# Fitting an antibody Fv to a charged face of a HigA antidote protein

This site mixes acids, bases and nonpolar patches at close quarters. Glutamates crowd along a helix, arginines lie nearby, and the adjoining loops expose glycines and leucines. A binder must fit this shape while compensating for the water it strips from charged groups.

The target is a HigA family addiction module antidote protein from the Terrabacteria group. All structures and binding outcomes here come from computation, and none has been measured.

Target: MATSVPIRPGIAVPPGETLAEELEARGLTQRALALRIGKSSRVVNAICRGERAINADTALALESALDGLSAEFWLRLQSDYDLTVARLRARTGKAVS

Starting Fv: VH: QVQLVQSGAEVKKPGASVKVSCKASGYTSTFRAINWVRQAPGQGLEWIGVIPSLTGLTWLDQKFKDRVTITVDKSTSTAYMELSSLRSEDTAVYYCARFPLYDPYRNYWGQGTLVTVSS VL: EIVLTQSPATLSLSPGERATLSCRASESLPDYDDPGVNWFQQKPGQPPKLLIHAASKLASGVPSRFSGSGSGTDFTLTISSLEPEDFAVYFCQQRRGGNITFGGGTKVEIK

Backbone model:
């Protein structure tokens, strides 16, 4: 029976974990980020929780709002995560928890 | 419970460098940005900089920009702060700390590392 | 750089008295939903401990005799009735886009 083993950073890190850590480091709340990128706080929160993907428009907005992190960085994180999850599902035939 | 455990006290001569380590135990993948703060004897707190572990993009106070290097080793959950060209006024206790935006991650400070620079 | 000026530098009081500590920022701190002023308590030989975040929100496990208020440039920490364990140094902190500064501290000492 599968147990809830923590996923280590660098294996399958949702882009939202990276965003949440970056906001903490910058002292920037989710609401403040939402204002900067023209999204609701609920959308930003969903991204941080890994419940909403980062699309190209959001990635461009994040690039403008978070100096030093490009839109390409965010999209690569998202695609790497999506591929990792898809490969795990194909191998086990089950949802990744 | 997250704990931040720092390396031991150091005595250095002017012009040398010091590298202080900060190992996180009980760590989860959320909110692992490590800040460095120092406190000279009898003085207030002075922020040095921060490194988020997932991006590695450091932010340093301008005062330290040319003398401080902050790094993280994700495989050992350890952050490092190296201060070069030491002077007597660098004598201080050096802390690593997490400063969460929200209460659930409150009050994460290392025990401090005394660095003494004596001529 | 945002400079935080704390006053008074030393506050000499007796247990049971009300303590009022001031922190003034050199420029207005943003007042979105999370103003950037935190308050820390530090006892000799210990690292600081968080008391108040976002100017007025009490950290978990902190007694209700502690309260914070303020916005813009002027922030206050209040201890409604001093207990023996409250005699310590208190620091304010601001967090603006990763640029963190601390006030110089207010020492609350027993009279």
């Amino acid at each position: 029976m599968a147990t809830s083993v923590p996923i280590r950073p660098g294996i399958a890190v949702p882009p939202g974990e990276t965003l949440a850590e970056e906001l903490e480091a910058r002292g920037l709340t989710q609401r403040a980020l939402a204002l900067r990128i023209g999204k609701s706080s609920r959308v930003v929160n969903a991204i941080c929780r890994g419940e909403r993907a980062i699309n190209a428009d959001t990635a461009l907005a994040l690039e403008s709002a978070l100096d030093g992190l490009s839109a390409e960085f965010w999209l690569r994180l998202q695609s790497d995560y999506d591929l990792t999850v898809a490969r795990l599902r194909a191998r086990t035939g089950k949802a990744v928890s | 419970q997250v704990q931040l455990v720092q390396s031991g006290a150091e005595v250095k001569k002017p012009g040398a460098s010091v590298k202080v380590s900060c190992k996180a135990s009980g760590y989860t993948s959320t909110f692992r940005a490590i800040n460095w703060v120092r406190q000279a004897p009898g003085q207030g707190l002075e922020w040095i900089g921060v490194i988020p572990s997932l991006t590695g993009l450091t932010w340093l106070d301008q005062k330290f920009k040319d003398r401080v290097t902050i790094t993280v080793d994700k495989s050992t959950s350890t952050a490092y702060m190296e201060l070069s060209s030491l002077r007597s006024e660098d004598t201080a206790v050096y802390y690593c700390a997490r400063f969460p935006l929200y209460d659930p991650y409150r009050n994460y400070w290392g025990q401090g590392t005394l660095v003494t620079v004596s001529s | 750089e945002i400079v935080l000026t704390q006053s008074p530098a030393t506050l000499s009081l007796s247990p049971g008295e009300r303590a009022t500590l001031s922190c003034r920022a050199s420029e207005s701190l943003p007042d979105y939903d999370d103003p950037g002023v935190n308050w820390f308590q530090q006892k000799p030989g210990q690292p600081p401990k968080l008391l108040i975040h976002a100017a007025s929100k009490l950290a978990s496990g902190v007694p209700s005799r502690f309260s914070g208020s303020g916005s813009g440039t002027d922030f206050t920490l209040t201890i409604s009735s001093l207990e023996p364990e409250d005699f310590a140094v208190y620091f304010c902190q601001q967090r603006r886009g990763g640029n963190i500064t601390f006030g110089g501290g207010t020492k609350v000492e027993i009279k």

Numbering is sequential along each chain, not by an antibody scheme. Binder residues are called heavy or light. Each step mutates the reference, the best design so far.

## 1. Heavy L54R

Benchmarked against the starting reference, heavy L54R ranks far higher for predicted binding. In CDR-H2, heavy Leu54 lies against target Glu17, Thr18 and Glu21, with a backbone hydrogen bond to Glu21. Arginine keeps all of this and adds salt bridges to both glutamates. It likely succeeds because its long stem replaces the leucine's packing while its tip meets the acids. The mutation joins the reference.

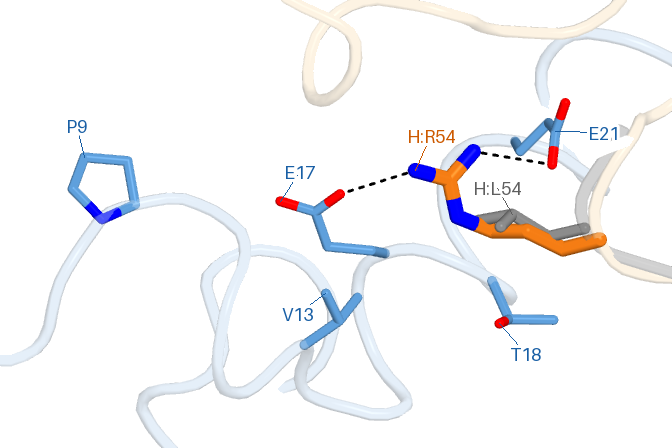
Heavy L54R near target Glu17, Thr18 and Glu21, with the old side chain gray, the new one orange and target residues blue. These views use one predicted model apiece and draw its polar contacts as dashes; the text follows the consensus of the predictions, so the two can differ.

## 2. Light G98Y

For the light G98Y variant, the interface is predicted to bind far worse. Light Gly98 in CDR-L3 makes a backbone-to-backbone hydrogen bond with target Arg26. With tyrosine, the model finds no reliable binding arrangement. So close an approach may leave no room for a ring, or may need glycine's flexibility. Glycine stays.

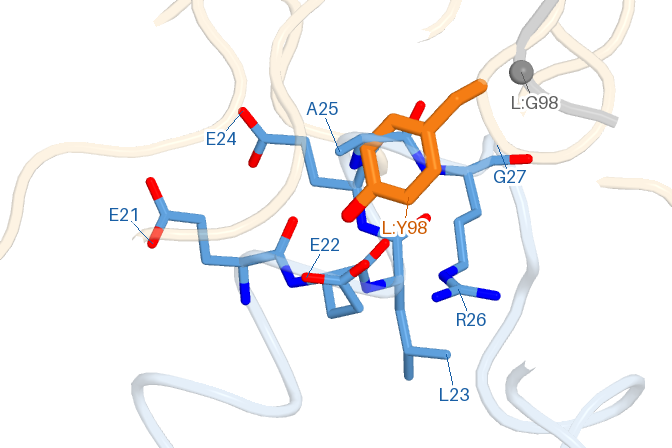
Light G98Y laid onto the earlier pose, near target Ala25, Arg26 and Gly27.

## 3. Heavy L101Y

With heavy L101Y in place, the binder plausibly binds the target far worse, according to the model. Heavy Leu101 in CDR-H3 rests against target Glu24 and Gly27. The variant cannot be placed with confidence, so any explanation is tentative, but a longer, rigid ring may not fit where leucine does. Leucine stays.

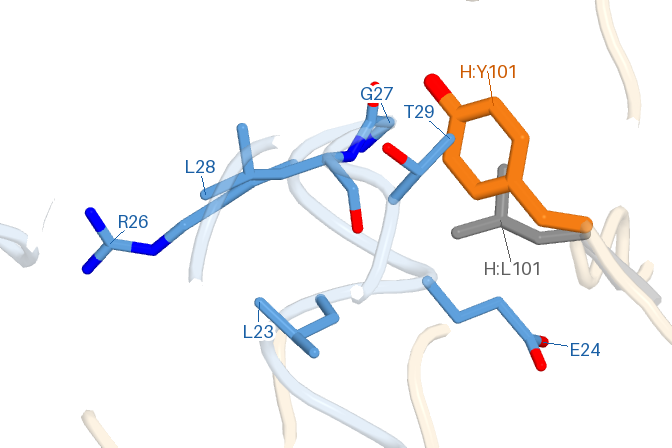
Heavy L101Y laid onto the earlier pose, near target Leu23, Glu24 and Gly27.

## 4. Heavy L57D and R98K

Together, heavy L57D and R98K greatly decrease predicted affinity. Heavy Leu57 covers target Gly68 and Leu69, while heavy Arg98 forms a salt bridge with target Glu24. No dependable pose emerges for the variant. Aspartate puts charge against a nonpolar patch, and lysine has less reach and hydrogen-bonding capacity than arginine. Either could be responsible, and neither is kept.

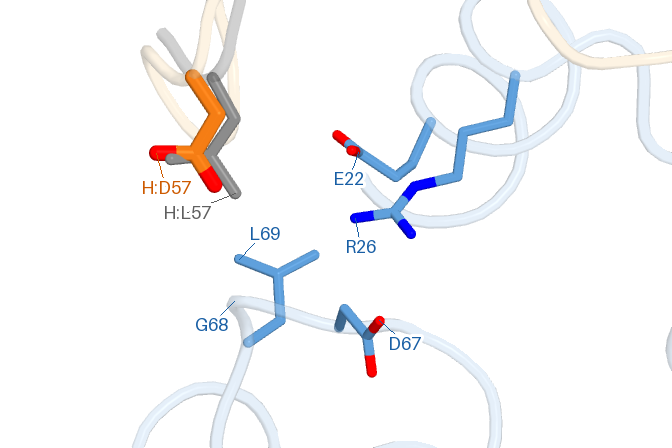
Heavy L57D laid onto the earlier pose, near target Asp67, Gly68 and Leu69.

## 5. Light D31R

Light D31R is unfavorable for predicted binding. Light Asp31 in CDR-L1 has a backbone hydrogen bond to target Arg31, whereas the new arginine holds no lasting contact. Reversing the charge near a target arginine may push the loop away. Aspartate stays.

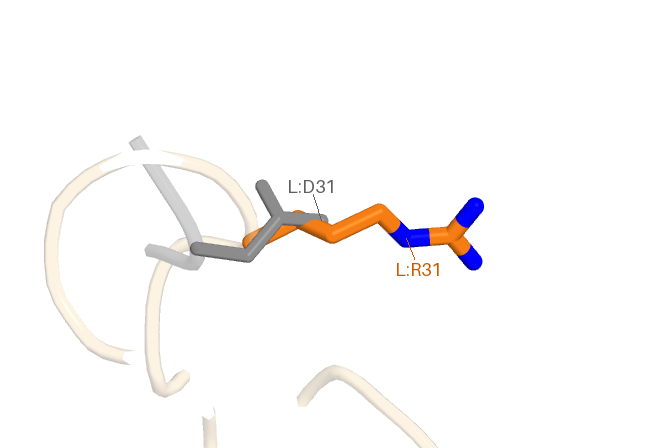
Light D31R, with no target residue close enough to draw.

## 6. Heavy P52H

Against the reference, heavy P52H ranks far lower for predicted binding. Heavy Pro52 sits against target Glu21 and Ala25, and with histidine the placement becomes uncertain. The larger ring probably crowds the helix where neighboring CDR-H2 residues hydrogen-bond to Glu21. The mutation is dropped.

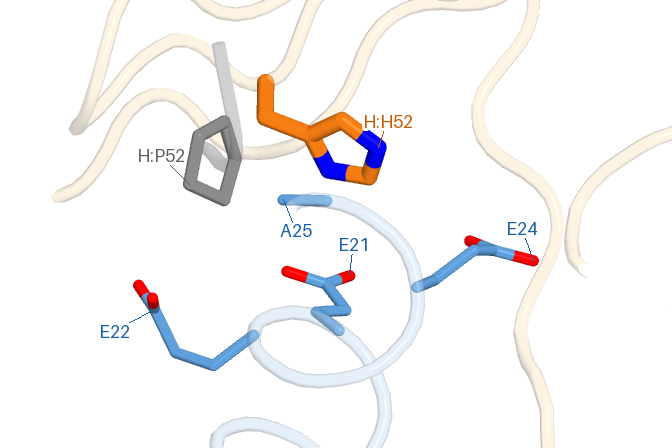
Heavy P52H near target Glu21, Glu22 and Ala25.

## 7. Light G97E

The light G97E interface is predicted to bind better. Light Gly97 only grazes target Arg26 and Gly27. Glutamate extends along Arg26 and forms a salt bridge with target Arg36, while heavy Leu101 gains contact with target Leu23. The likely benefit is an acid reaching a basic patch that glycine leaves unused. The mutation joins the reference.

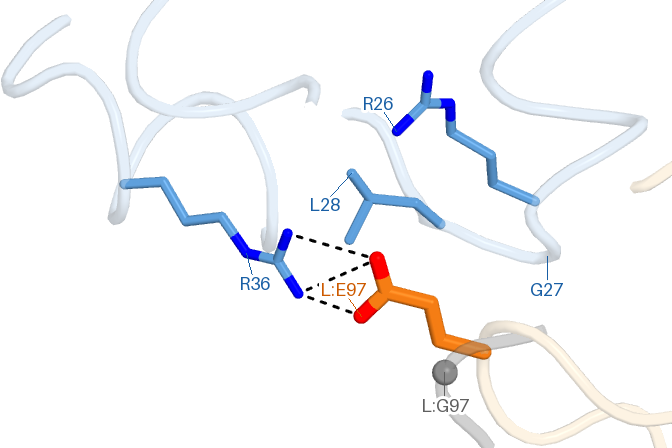
Light G97E near target Arg26, Gly27 and Arg36.

## 8. Light Y32A

With light Y32A, the binder is expected to bind about the same. Light Tyr32 leans on target Arg31 and Ala32, and alanine keeps no persistent contact. The ring apparently contributes little despite touching the target. Tyrosine stays.

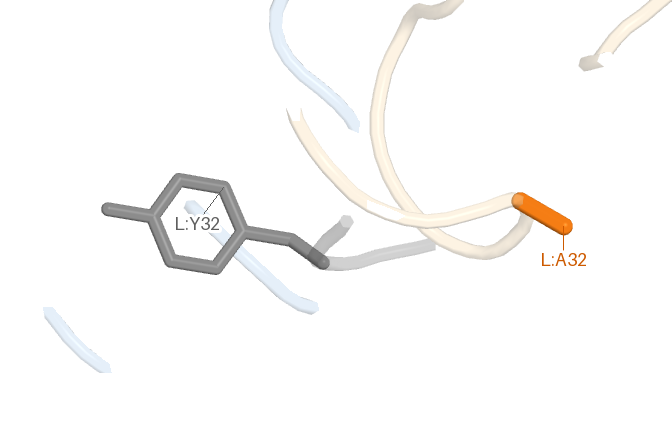
Light Y32A, with the old binder laid onto the new pose and no target residue close enough to draw.

## 9. Heavy R98L

The heavy R98L change decreases predicted affinity. Heavy Arg98 both lies against target Glu24 and pairs with its charge; leucine does neither. Heavy Leu101 also loses target Leu23, and heavy Tyr102 loses target Gln30. This suggests that the salt bridge helps seat the rest of CDR-H3. Arginine stays.

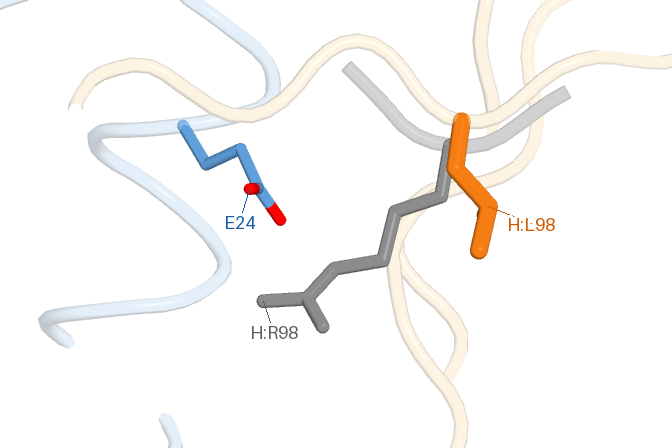
Heavy R98L near target Glu24.

## 10. Heavy P52S and R54F

The combination of heavy P52S and R54F is strongly unfavorable for predicted binding. Heavy Ser52 trades proline's contacts with target Glu21 and Ala25 for a hydrogen bond to Glu22. Heavy Phe54 keeps the backbone bond to Glu21 and touches target Thr18, Phe73 and Leu77, but the salt bridges vanish.

The pose shifts, with heavy Trp59 gaining target Ala25 and heavy Thr55 losing target Phe73. Step 1 makes the lost charge a reasonable suspect, though the two effects cannot be separated. Neither mutation is kept.

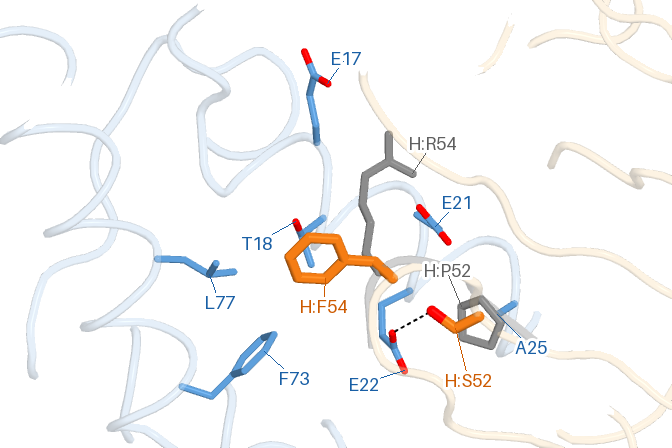
Heavy R54F and P52S near target Glu17, Glu21, Glu22 and Phe73.

## 11. Heavy R54L and light E97D

Compared with the reference, heavy R54L with light E97D ranks lower for predicted binding. Heavy Leu54 retains the packing and backbone bond but gives up the salt bridges to target Glu17 and Glu21. The shorter light Asp97 still pairs with target Arg36 but no longer lies along Arg26, and heavy Leu101 loses target Leu23. Undoing step 1 probably costs something, so aspartate's own effect remains unknown. Both mutations are dropped.

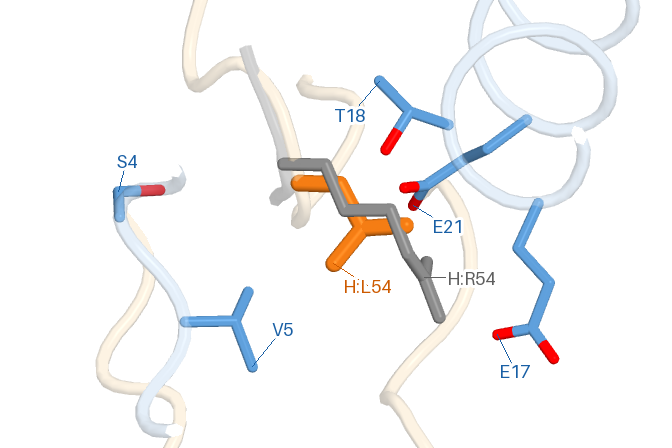
Heavy R54L near target Glu17, Thr18 and Glu21.

## 12. Heavy F31I and L57Q

With heavy F31I and L57Q, the interface is predicted to bind far worse. Heavy residue 31, in CDR-H1, only brushes target Glu21 in either form, and heavy Gln57 still covers target Gly68 and Leu69.

Elsewhere, heavy Arg32 and Arg54 lose packing against target Glu21, as does heavy Arg98 against Glu24. Heavy Leu101 gains target Leu28, and light Asp33 forms a salt bridge with target Arg31. The local contacts do not explain so large a drop. A polar side chain may suit heavy position 57 poorly, as step 4 also allows, but neither step isolates it. The reference stands.

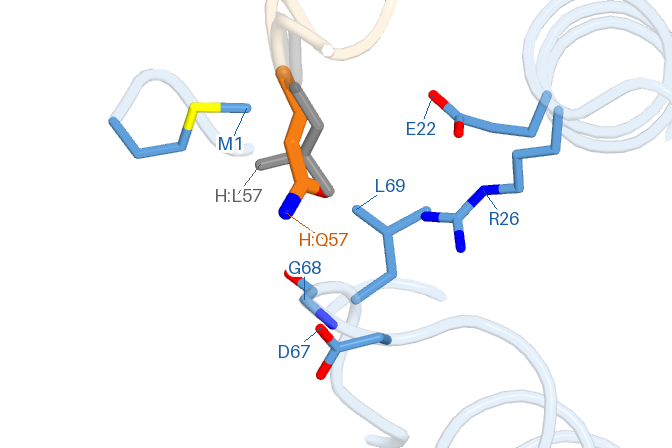
Heavy L57Q near target Asp67, Gly68 and Leu69.

## 13. Heavy P104Y

Carrying heavy P104Y, the binder is modelled as binding about the same. Neither proline nor tyrosine at this CDR-H3 position stays in touch with the target, which probably explains the tolerance. Proline stays.

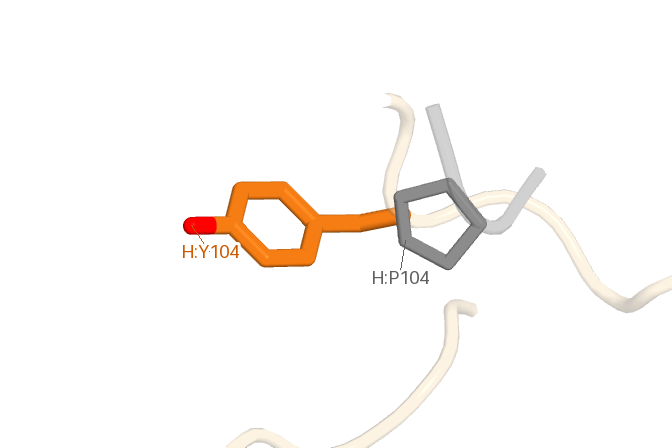
Heavy P104Y, with no target residue close enough to draw.

## 14. Heavy P52A and R106L

Together, heavy P52A and R106L increase predicted affinity. Heavy Ala52 keeps proline's contact with target Glu21 but releases Ala25, which heavy Trp59 now touches. Heavy residue 106 has no stable target contact as arginine or leucine.

A small nonpolar side chain at heavy position 52 may let CDR-H2 settle, consistent with the poorer histidine and serine variants. Heavy Leu106 could also act indirectly through CDR-H3, so neither earns the credit alone. Both join the reference.

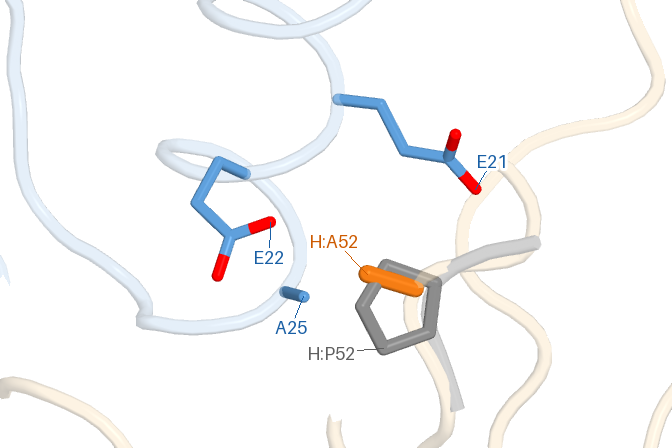
Heavy P52A near target Glu21, Glu22 and Ala25.

## 15. Light Y32I

Light Y32I is roughly neutral for predicted binding. Isoleucine touches target Arg31 as tyrosine does, and light Asp33 gains a salt bridge to that arginine without evident benefit. As in step 8, the ring seems dispensable. The reference is unchanged.

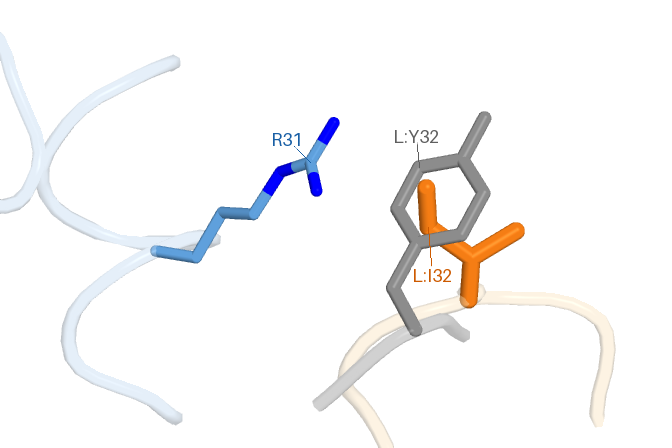
Light Y32I near target Arg31.

## The resulting design

The best design is the reference from step 14, carrying heavy P52A, L54R and R106L and light G97E. Its interface is confidently modelled, and it ranks far above the start for predicted binding.

Final Fv: VH: QVQLVQSGAEVKKPGASVKVSCKASGYTSTFRAINWVRQAPGQGLEWIGVIASRTGLTWLDQKFKDRVTITVDKSTSTAYMELSSLRSEDTAVYYCARFPLYDPYLNYWGQGTLVTVSS VL: EIVLTQSPATLSLSPGERATLSCRASESLPDYDDPGVNWFQQKPGQPPKLLIHAASKLASGVPSRFSGSGSGTDFTLTISSLEPEDFAVYFCQQRREGNITFGGGTKVEIK

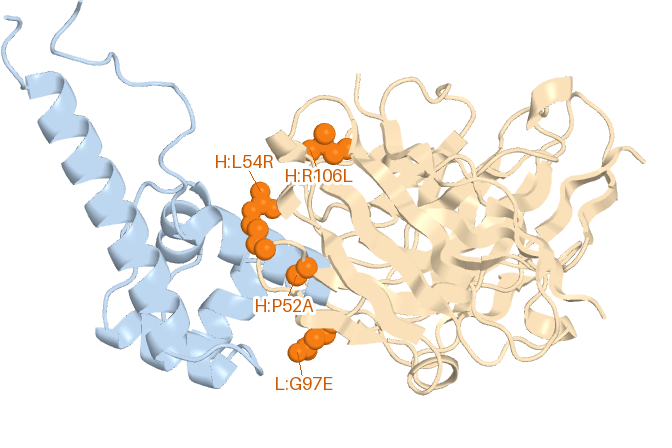
The whole final complex, with the target pale blue, the binder pale orange and side chains that differ from the start as orange spheres.

## What this target wants from a binder

The predictions favor charges matched to each patch: heavy Arg54 for target Glu17 and Glu21, heavy Arg98 for target Glu24, and light Glu97 for target Arg36.

They also favor a close fit around those pairs. Heavy Ala33 and Ser53 hydrogen-bond to target Glu21, heavy Thr55 to Glu22, and light Gly98 to the Arg26 backbone. Nonpolar cover comes from heavy Leu101 at target Leu23 and Gly27, heavy Trp59 at Ala25 and Arg26, and heavy Leu57 at Gly68 and Leu69. Heavy position 52 appears to suit a small nonpolar residue, though the support for alanine there and for leucine at heavy 57 comes from paired mutations.

The predictions argue against aromatic rings at heavy 52, heavy 101 and light 98, against removing the charge at heavy 54 or 98, and against arginine at light 31. Light 32 and heavy 104 tolerate the substitutions tried but offer no predicted gain.